# An antibody Fv against a DUF3173 domain

The binder covers a largely helical surface of a DUF3173 domain-containing protein from Bacillales, where charged side chains mix with hydrophobic ones and a loop adds a proline and a tyrosine.

Target: MRKITVEKTARILNDFNISFTEGAVKSLVQRQLLKTVPLEYEKRRNSKYNFAIPIKTLGDFLRDKGFTDDEIKNALPYGVEI

Starting Fv: VH: EVQLQESGPSLVKPSQTLSLTCSVTGDSVTDYAWSWIRKFPGNKLEYMGYIDEDGGTHYHPSLKSRISITRDTSKNQHYLQLSSVTTEDTATYYCANRFGNYWGEGTLVTVSA VL: DIVLTQSPATLSVTPGDSVSLSCRASQSVSTLLHWYQQKSHESPRLLIKYTKRLQSGIPSRFSGSGSGTDFTLSINSVETEDFGMYFCQQVRRRHRTFGGGTKLEIK

Here is the predicted structure of the unmutated complex.
Amino acid sequence: MRKITVEKTARILNDFNISFTEGAVKSLVQRQLLKTVPLEYEKRRNSKYNFAIPIKTLGDFLRDKGFTDDEIKNALPYGVEI
Amino acid sequence: EVQLQESGPSLVKPSQTLSLTCSVTGDSVTDYAWSWIRKFPGNKLEYMGYIDEDGGTHYHPSLKSRISITRDTSKNQHYLQLSSVTTEDTATYYCANRFGNYWGEGTLVTVSA
Amino acid sequence: DIVLTQSPATLSVTPGDSVSLSCRASQSVSTLLHWYQQKSHESPRLLIKYTKRLQSGIPSRFSGSGSGTDFTLSINSVETEDFGMYFCQQVRRRHRTFGGGTKLEIK
Repeated sequence: MRKITVEKTARILNDFNISFTEGAVKSLVQRQLLKTVPLEYEKRRNSKYNFAIPIKTLGDFLRDKGFTDDEIKNALPYGVEI
Repeated sequence: EVQLQESGPSLVKPSQTLSLTCSVTGDSVTDYAWSWIRKFPGNKLEYMGYIDEDGGTHYHPSLKSRISITRDTSKNQHYLQLSSVTTEDTATYYCANRFGNYWGEGTLVTVSA
Repeated sequence: DIVLTQSPATLSVTPGDSVSLSCRASQSVSTLLHWYQQKSHESPRLLIKYTKRLQSGIPSRFSGSGSGTDFTLSINSVETEDFGMYFCQQVRRRHRTFGGGTKLEIK
């Protein structure tokens, strides 16, 4: 399952002018607007959090905000499919 | 807040290798794809290439034989090397993120004998 | 390569005028086109992503439209801080390209 850290999620949402902070991402998670999965121990040196957002979940969230598949794909890390 | 700063020599002799550093603060170098762009005299912009979040690189075809973009995650820096420079490589060099929201101040590099 | 042709090359206006800047692509880029402003001695500043999505901190007098090969940046009631260079950039291909620019200058 491909997933993205809370930190990188915040950067992507900022790029779309949806939210600007990691705290805003955490709020979306707490409100169940973004689902999460565990983040593996060996990858946590790149993140402050023990959970991550699946790429499909982030794509669906952006699609609901009216972004096209081309725009979403362009904004994600290279090599990631939605 | 993400900040970018280019550093390196302002004068390089023909046939030498141009080496520039981009220092990133306020975010990790692995959080974005990082780009190098240059602006020639006459206000023409050229997208030189980028290094992606996984360390993969993609270069302008005309530069492919001479360019290298690398990074050092422990120093939170990424680098441009352009070999075998000529006076036609005289330009202002910028580092930026892939989306273009964050740019360095730019550094003028003159290639002159 | 996708070639971007910007017109006009220079546009002379009085503050308060409304203007449109054109960017035409040699092949379709869908909506994957960005607009930048660059003033003298400054770095480029991203104005608009993906044809029409205004960036944070950019005044609402800027707007973008178009799709495919024909794109327009519009400035409603130009202000003195708006003078400078404007560039379009296609992001459809990994080998990204910029247009040649339009200079917006005071009449």

Every structure and outcome here is a computed prediction, untested by experiment. Numbering is sequential along each chain, and residues without a heavy-chain or light-chain label are the target's. Each mutant is made from, and compared with, the best design so far, called the baseline.

## Heavy-chain Asp27→Tyr/Glu53→Ser/Arg98→Ser, light-chain Arg94→Leu

Q: Is this mutant a predicted downgrade?

A: Yes, a large one. In the baseline, heavy-chain Asp27 pairs with Arg11, heavy-chain Glu53 rests on Pro77, and both binder arginines lean on Tyr78. Heavy-chain Arg98, in CDR-H3, also hydrogen-bonds to Tyr78 and the backbone of Asn74, Ala75 and Leu76, probably beyond a serine's reach. The mutant cannot be placed reliably, and no swap can be singled out.

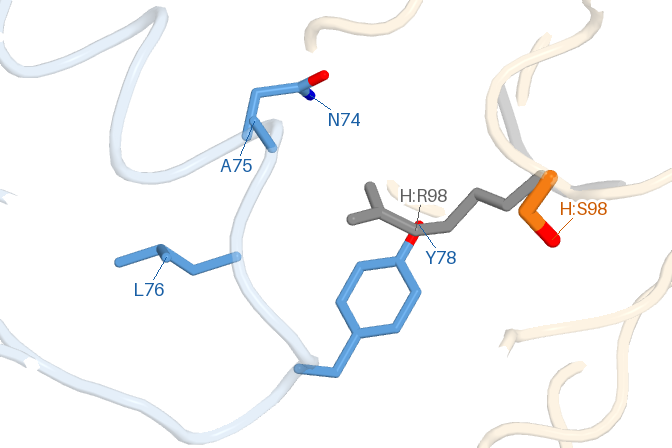
Heavy-chain Arg98→Ser overlaid on the baseline pose near Asn74, Ala75, Leu76 and Tyr78, with the old side chain gray, the new orange and the target blue. The close-ups each come from a single predicted structure, whose polar contacts are dashed; a bond that most other predictions lack is treated as absent in the text.

## Heavy-chain Tyr50→Arg, light-chain Thr31→His

Q: Is this mutant a stronger binder?

A: No, it is predicted to be weaker. Heavy-chain Tyr50 (CDR-H2) lies against Tyr78, and light-chain Thr31 (CDR-L1) hydrogen-bonds to Glu71. Either replacement may disturb that fit, though the new pose is too uncertain to tell.

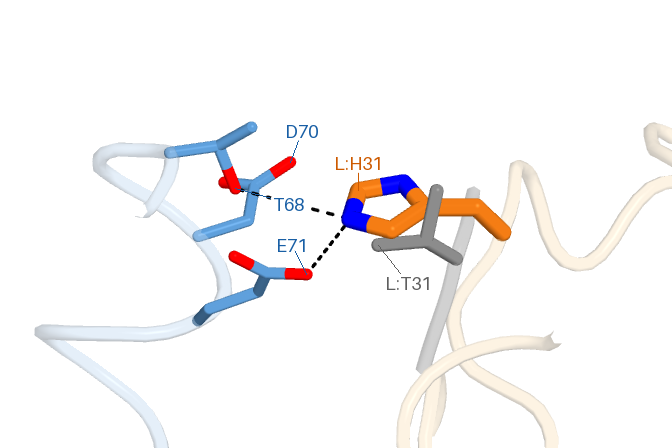
Light-chain Thr31→His beside Thr68, Asp70 and Glu71.

## Heavy-chain Asp31→His, light-chain His95→Thr

Q: Should I expect these swaps to boost binding?

A: Yes, a boost is predicted, and this becomes the baseline. The CDR-H1 aspartate only grazes Lys8, whereas histidine settles against Glu7 and Arg11 and hydrogen-bonds to the latter. Light-chain position 95 makes no lasting contact either way, but light-chain Lys49 gains packing on Asp15 and light-chain Arg96 a hydrogen bond to Asn74. The new histidine plausibly helps, although it is not tested alone.

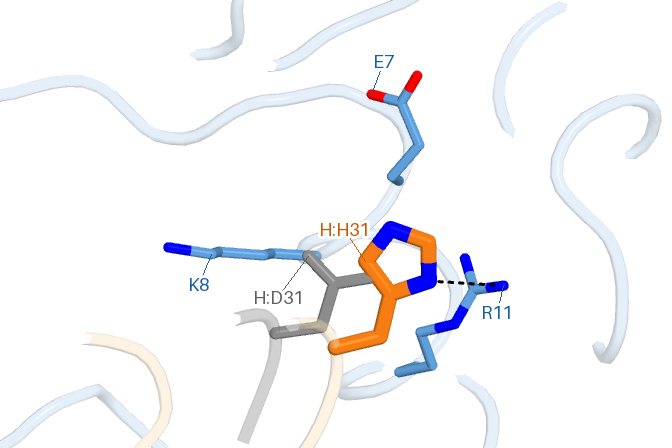
Heavy-chain Asp31→His beside Glu7, Lys8 and Arg11.

## Heavy-chain Tyr32→Ile, light-chain Ser30→Asp

Q: Does this pair help, hurt or make no difference?

A: It hurts, by prediction. Isoleucine keeps the tyrosine's contact with Arg11, while packing on that arginine shifts from heavy-chain His31 to heavy-chain Asp27. In CDR-L1, serine's hydrogen bond to Asp70 gives way to two neighbouring negative charges, whose repulsion may contribute.

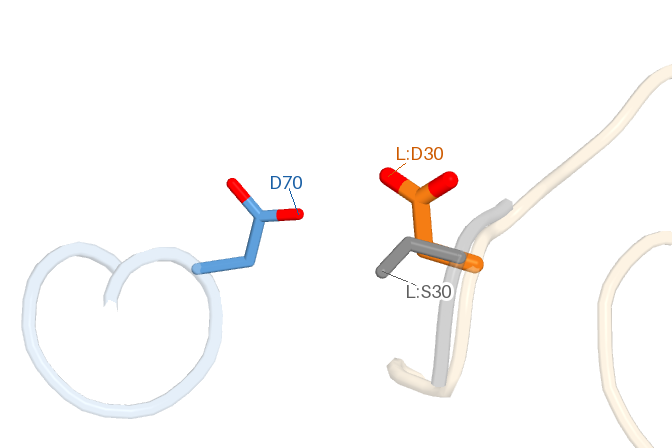
Light-chain Ser30→Asp beside Asp70.

## Light-chain Arg53→Lys

Q: Which binds more strongly, this mutant or the baseline?

A: The baseline, as modelled. This CDR-L2 arginine lies against Phe67, forms a salt bridge with Glu71 and hydrogen-bonds to the Gly66 backbone. Lysine keeps only the first two, suggesting that arginine's branched tip offers something beyond charge.

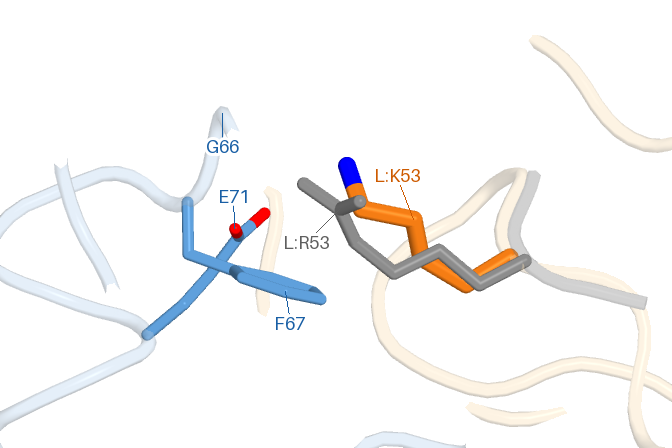
Light-chain Arg53→Lys beside Gly66, Phe67 and Glu71.

## Light-chain Arg53→Phe

Q: Should this swap count as a downgrade?

A: Yes, a large predicted one, with no dependable pose. A phenyl ring supplies neither the charge for Glu71 nor a hydrogen-bond donor for Gly66, which may be why it fares worse than lysine.

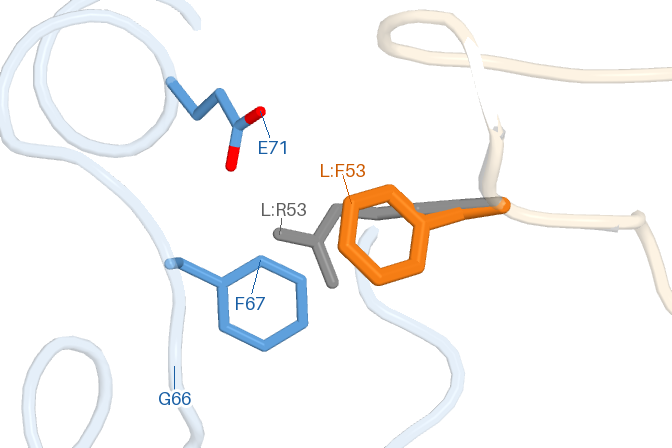
Light-chain Arg53→Phe overlaid on the baseline pose near Gly66, Phe67 and Glu71.

## Heavy-chain Asp54→Tyr/Arg98→Glu, light-chain Arg53→Lys/Ser56→Asn

Q: Does this mutant bind more strongly?

A: No, it is predicted to be far weaker, and its placement is uncertain. Heavy-chain Asp54 pairs with Lys8 in the baseline, while light-chain Ser56 merely brushes Asn17. Glutamate cannot donate heavy-chain Arg98's hydrogen bond to the Asn74 backbone, and the lysine swap is already unfavorable alone, so several losses may add up.

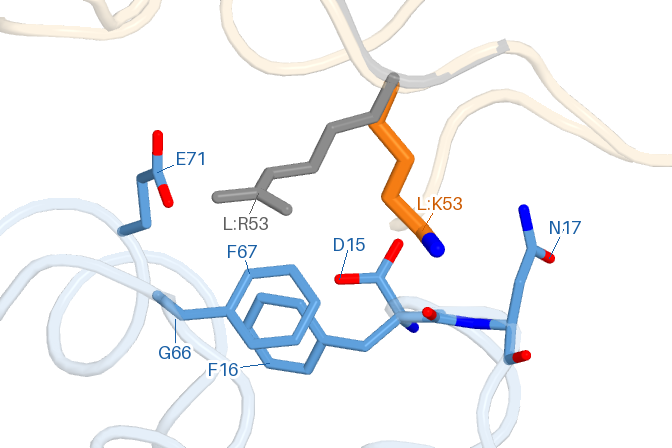
Light-chain Arg53→Lys overlaid on the baseline pose near Phe16, Gly66, Phe67 and Glu71.

## Heavy-chain Tyr102→Ala, light-chain Tyr50→Lys

Q: Should I expect a boost from this pair?

A: No, expect a steep decline. Heavy-chain Tyr102 (CDR-H3) hardly reaches Asn14, but light-chain Tyr50 (CDR-L2) sits against Phe16, Glu71 and Asn74, hydrogen-bonding to the last. Lysine may fit poorly there, or alanine may leave CDR-H3 less supported; no reliable pose emerges to settle it.

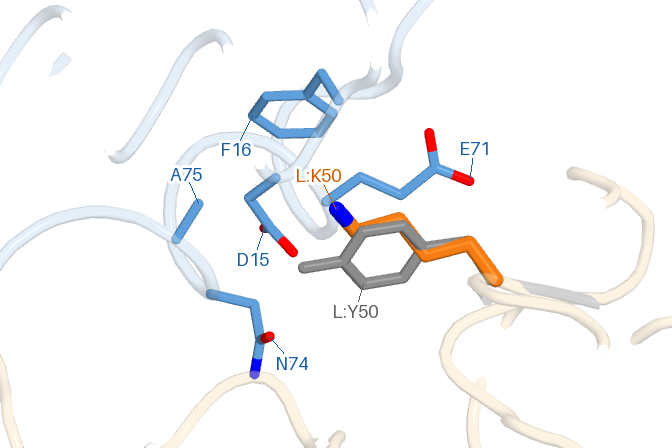
Light-chain Tyr50→Lys overlaid on the baseline pose near Phe16, Glu71 and Asn74.

## Heavy-chain His31→Leu, light-chain Tyr50→Asn

Q: How do these swaps rate: helpful, harmful or neutral?

A: Helpful in the prediction, and both carry forward. Leucine gives up the hydrogen bond to Arg11 but spans Glu7, Lys8 and Arg11. Asparagine retains only the Glu71 contact, so the tyrosine ring appears dispensable. Light-chain Val91 gains packing on Asn74, while hydrogen bonds from heavy-chain Arg98 to Asn74 and light-chain Thr31 to Glu71 disappear. The contacts do not clearly explain the gain.

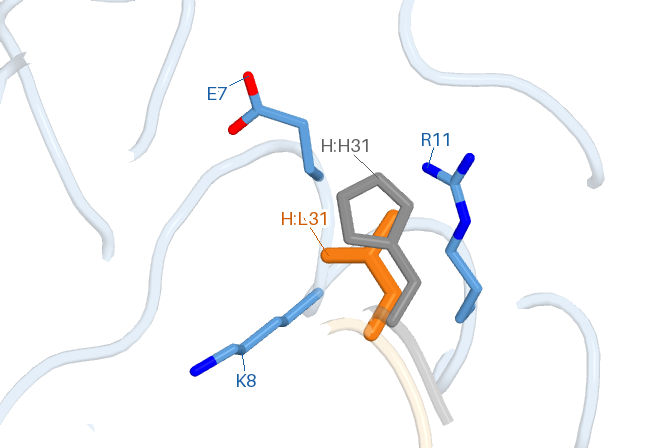
Heavy-chain His31→Leu beside Glu7, Lys8 and Arg11.

## Heavy-chain Asp27→Ser/Phe99→Asp

Q: Does this mutant or the baseline bind more strongly?

A: The baseline, by a wide predicted margin. Serine cannot keep the CDR-H1 salt bridge to Arg11. The CDR-H3 phenylalanine covers Ile12, Asp15 and Ala75, where aspartate would bring negative charge to a partly hydrophobic, already acidic patch. Either could explain why the mutant finds no convincing pose.

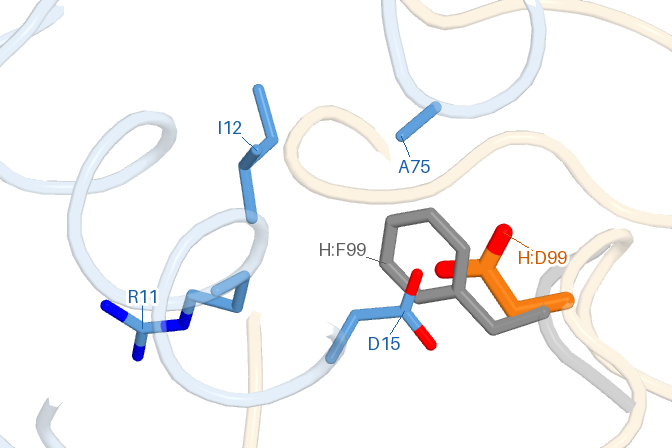
Heavy-chain Phe99→Asp overlaid on the baseline pose near Arg11, Ile12, Asp15 and Ala75.

## Heavy-chain Asp54→Asn/Arg98→Met

Q: Is this pair a step down?

A: Yes, a large one in the prediction, with the pose unresolved. Asparagine lacks the charge that pairs with Lys8, and methionine cannot donate arginine's hydrogen bonds to the Ala75 and Leu76 backbone. The similar side-chain sizes hint that polar chemistry matters at one or both positions.

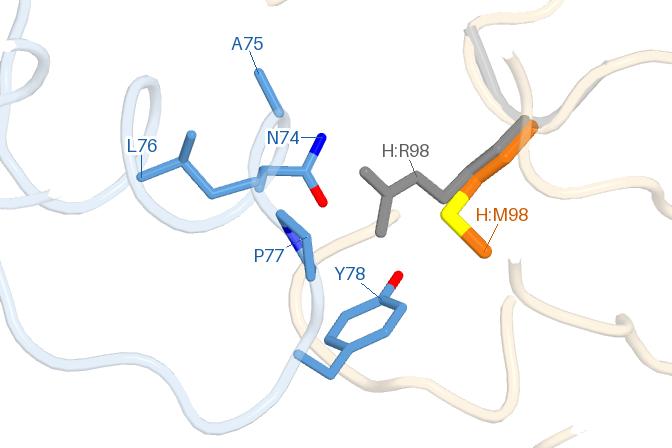
Heavy-chain Arg98→Met overlaid on the baseline pose near Ala75, Leu76 and Tyr78.

## Light-chain Leu32→Ile/Arg53→Lys

Q: Is this mutant the stronger binder?

A: No, it is modelled as much weaker, without a trustworthy pose. The CDR-L1 leucine rests on Asp70 and Glu71, and the arginine on Phe67. Isoleucine branches closer to the backbone and may fit less well, compounding a lysine swap that is unfavorable on an earlier baseline.

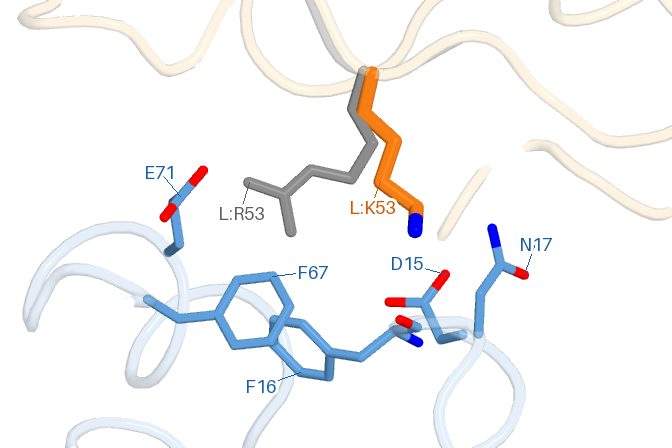
Light-chain Arg53→Lys overlaid on the baseline pose near Phe16, Phe67 and Glu71.

## Light-chain Val91→Thr

Q: Should I expect this swap to improve binding?

A: Yes, an improvement is predicted, giving a new baseline. In CDR-L3, valine simply presses against Asn74. Threonine has a similar shape but adds a hydroxyl, and hydrogen-bonds to Asn74 through both side chain and backbone, the likely source of the gain. Light-chain Thr31 regains its bond to Glu71, while light-chain Arg96 loses its own to Asn74.

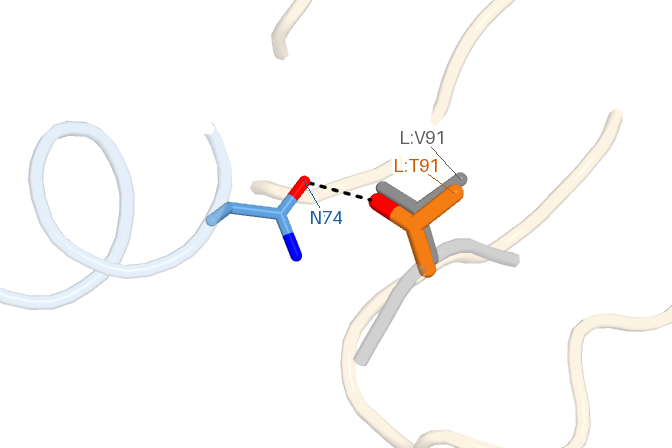
Light-chain Val91→Thr beside Asn74.

## Heavy-chain Leu31→His/Ala33→Asp/Glu53→Asp/Asp54→Glu

Q: Do these swaps help, hurt or change nothing?

A: They are predicted to help, and all are kept. Histidine restores the hydrogen bond to Arg11. Heavy-chain positions 33 and 53, previously making little or no contact, now both form salt bridges with Lys8. Heavy-chain position 54 loses its salt bridge to Arg2 and its Pro77 contact. Elsewhere, heavy-chain Thr30 reaches Asn46, heavy-chain Tyr50 meets Tyr78, and heavy-chain Arg98 rebinds the Asn74 backbone. Surrounding Lys8 with acids plausibly helps, but the swaps share the credit.

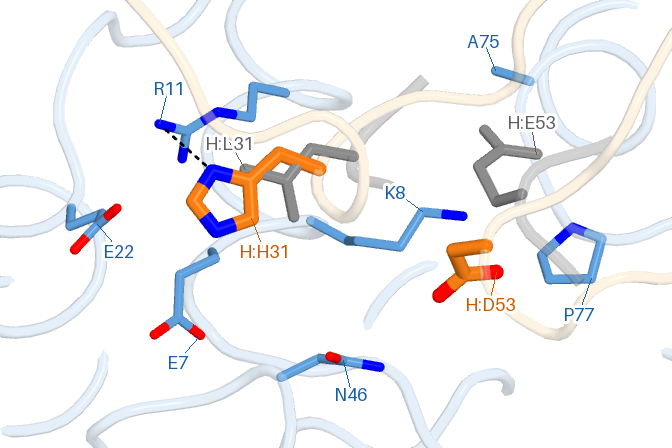
Heavy-chain Leu31→His/Glu53→Asp with Glu7, Lys8, Arg11 and Pro77.

## Heavy-chain Phe99→Asn, light-chain Arg53→His

Q: Which binds more tightly, mutant or baseline?

A: The baseline is predicted to. Phenylalanine covers Arg11, Ile12, Asp15 and Ala75; asparagine keeps only Asp15, adding a hydrogen bond. The arginine, now touching Phe16 and hydrogen-bonding to the Asp15 backbone, gives way to a histidine with no lasting contact. Heavy-chain Tyr50 and Arg98 also lose their packing on Tyr78. The reduced coverage probably outweighs any new hydrogen bonding.

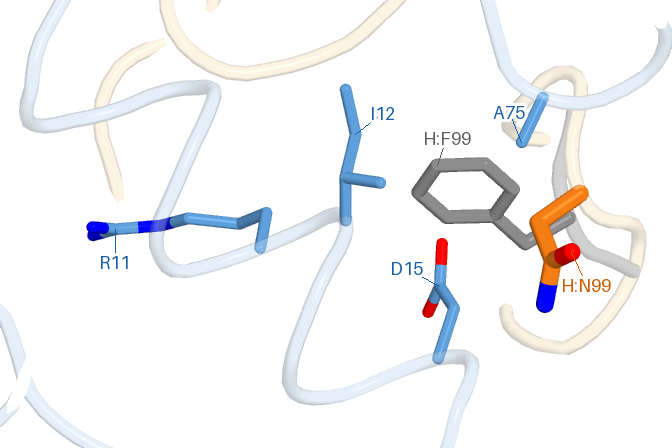
Heavy-chain Phe99→Asn beside Arg11, Ile12, Asp15 and Ala75.

## The resulting design

The best design carries heavy-chain Asp31→His/Ala33→Asp/Glu53→Asp/Asp54→Glu and light-chain Tyr50→Asn/Val91→Thr/His95→Thr. It is predicted to be far better than the start, with a confidently modelled interface.

Final Fv: VH: EVQLQESGPSLVKPSQTLSLTCSVTGDSVTHYDWSWIRKFPGNKLEYMGYIDDEGGTHYHPSLKSRISITRDTSKNQHYLQLSSVTTEDTATYYCANRFGNYWGEGTLVTVSA VL: DIVLTQSPATLSVTPGDSVSLSCRASQSVSTLLHWYQQKSHESPRLLIKNTKRLQSGIPSRFSGSGSGTDFTLSINSVETEDFGMYFCQQTRRRTRTFGGGTKLEIK

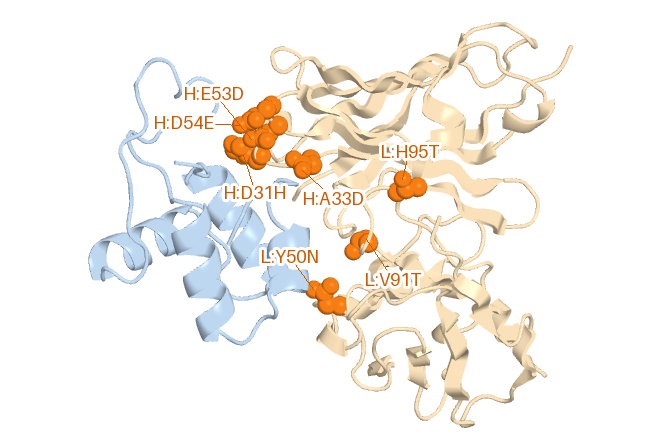
The whole final complex, with the target pale blue, the binder pale orange and side chains differing from the start as orange spheres.

## What this target wants

The predictions favor acids facing Lys8 and Arg11, at heavy-chain positions 27, 33 and 53, with histidine or leucine at heavy-chain 31. They favor heavy-chain Phe99 over Ile12 and Ala75, heavy-chain Arg98 along the Asn74–Leu76 backbone, and heavy-chain Tyr50 and light-chain Arg94 against Tyr78.

Around Asp70, Glu71 and Asn74, they favor small polar groups at light-chain 30, 31, 50 and 91, beside light-chain Leu32. Light-chain Lys49 and Arg53 serve the Asp15–Phe16 patch.

They disfavor replacing light-chain Arg53, even with lysine, and probably also removing heavy-chain Arg98, making heavy-chain 99 small and polar, or placing an acid beside Asp70. Only the preferences for light-chain Arg53 and Thr91 rest on single swaps; the others are inferred from combined swaps and modelled contacts.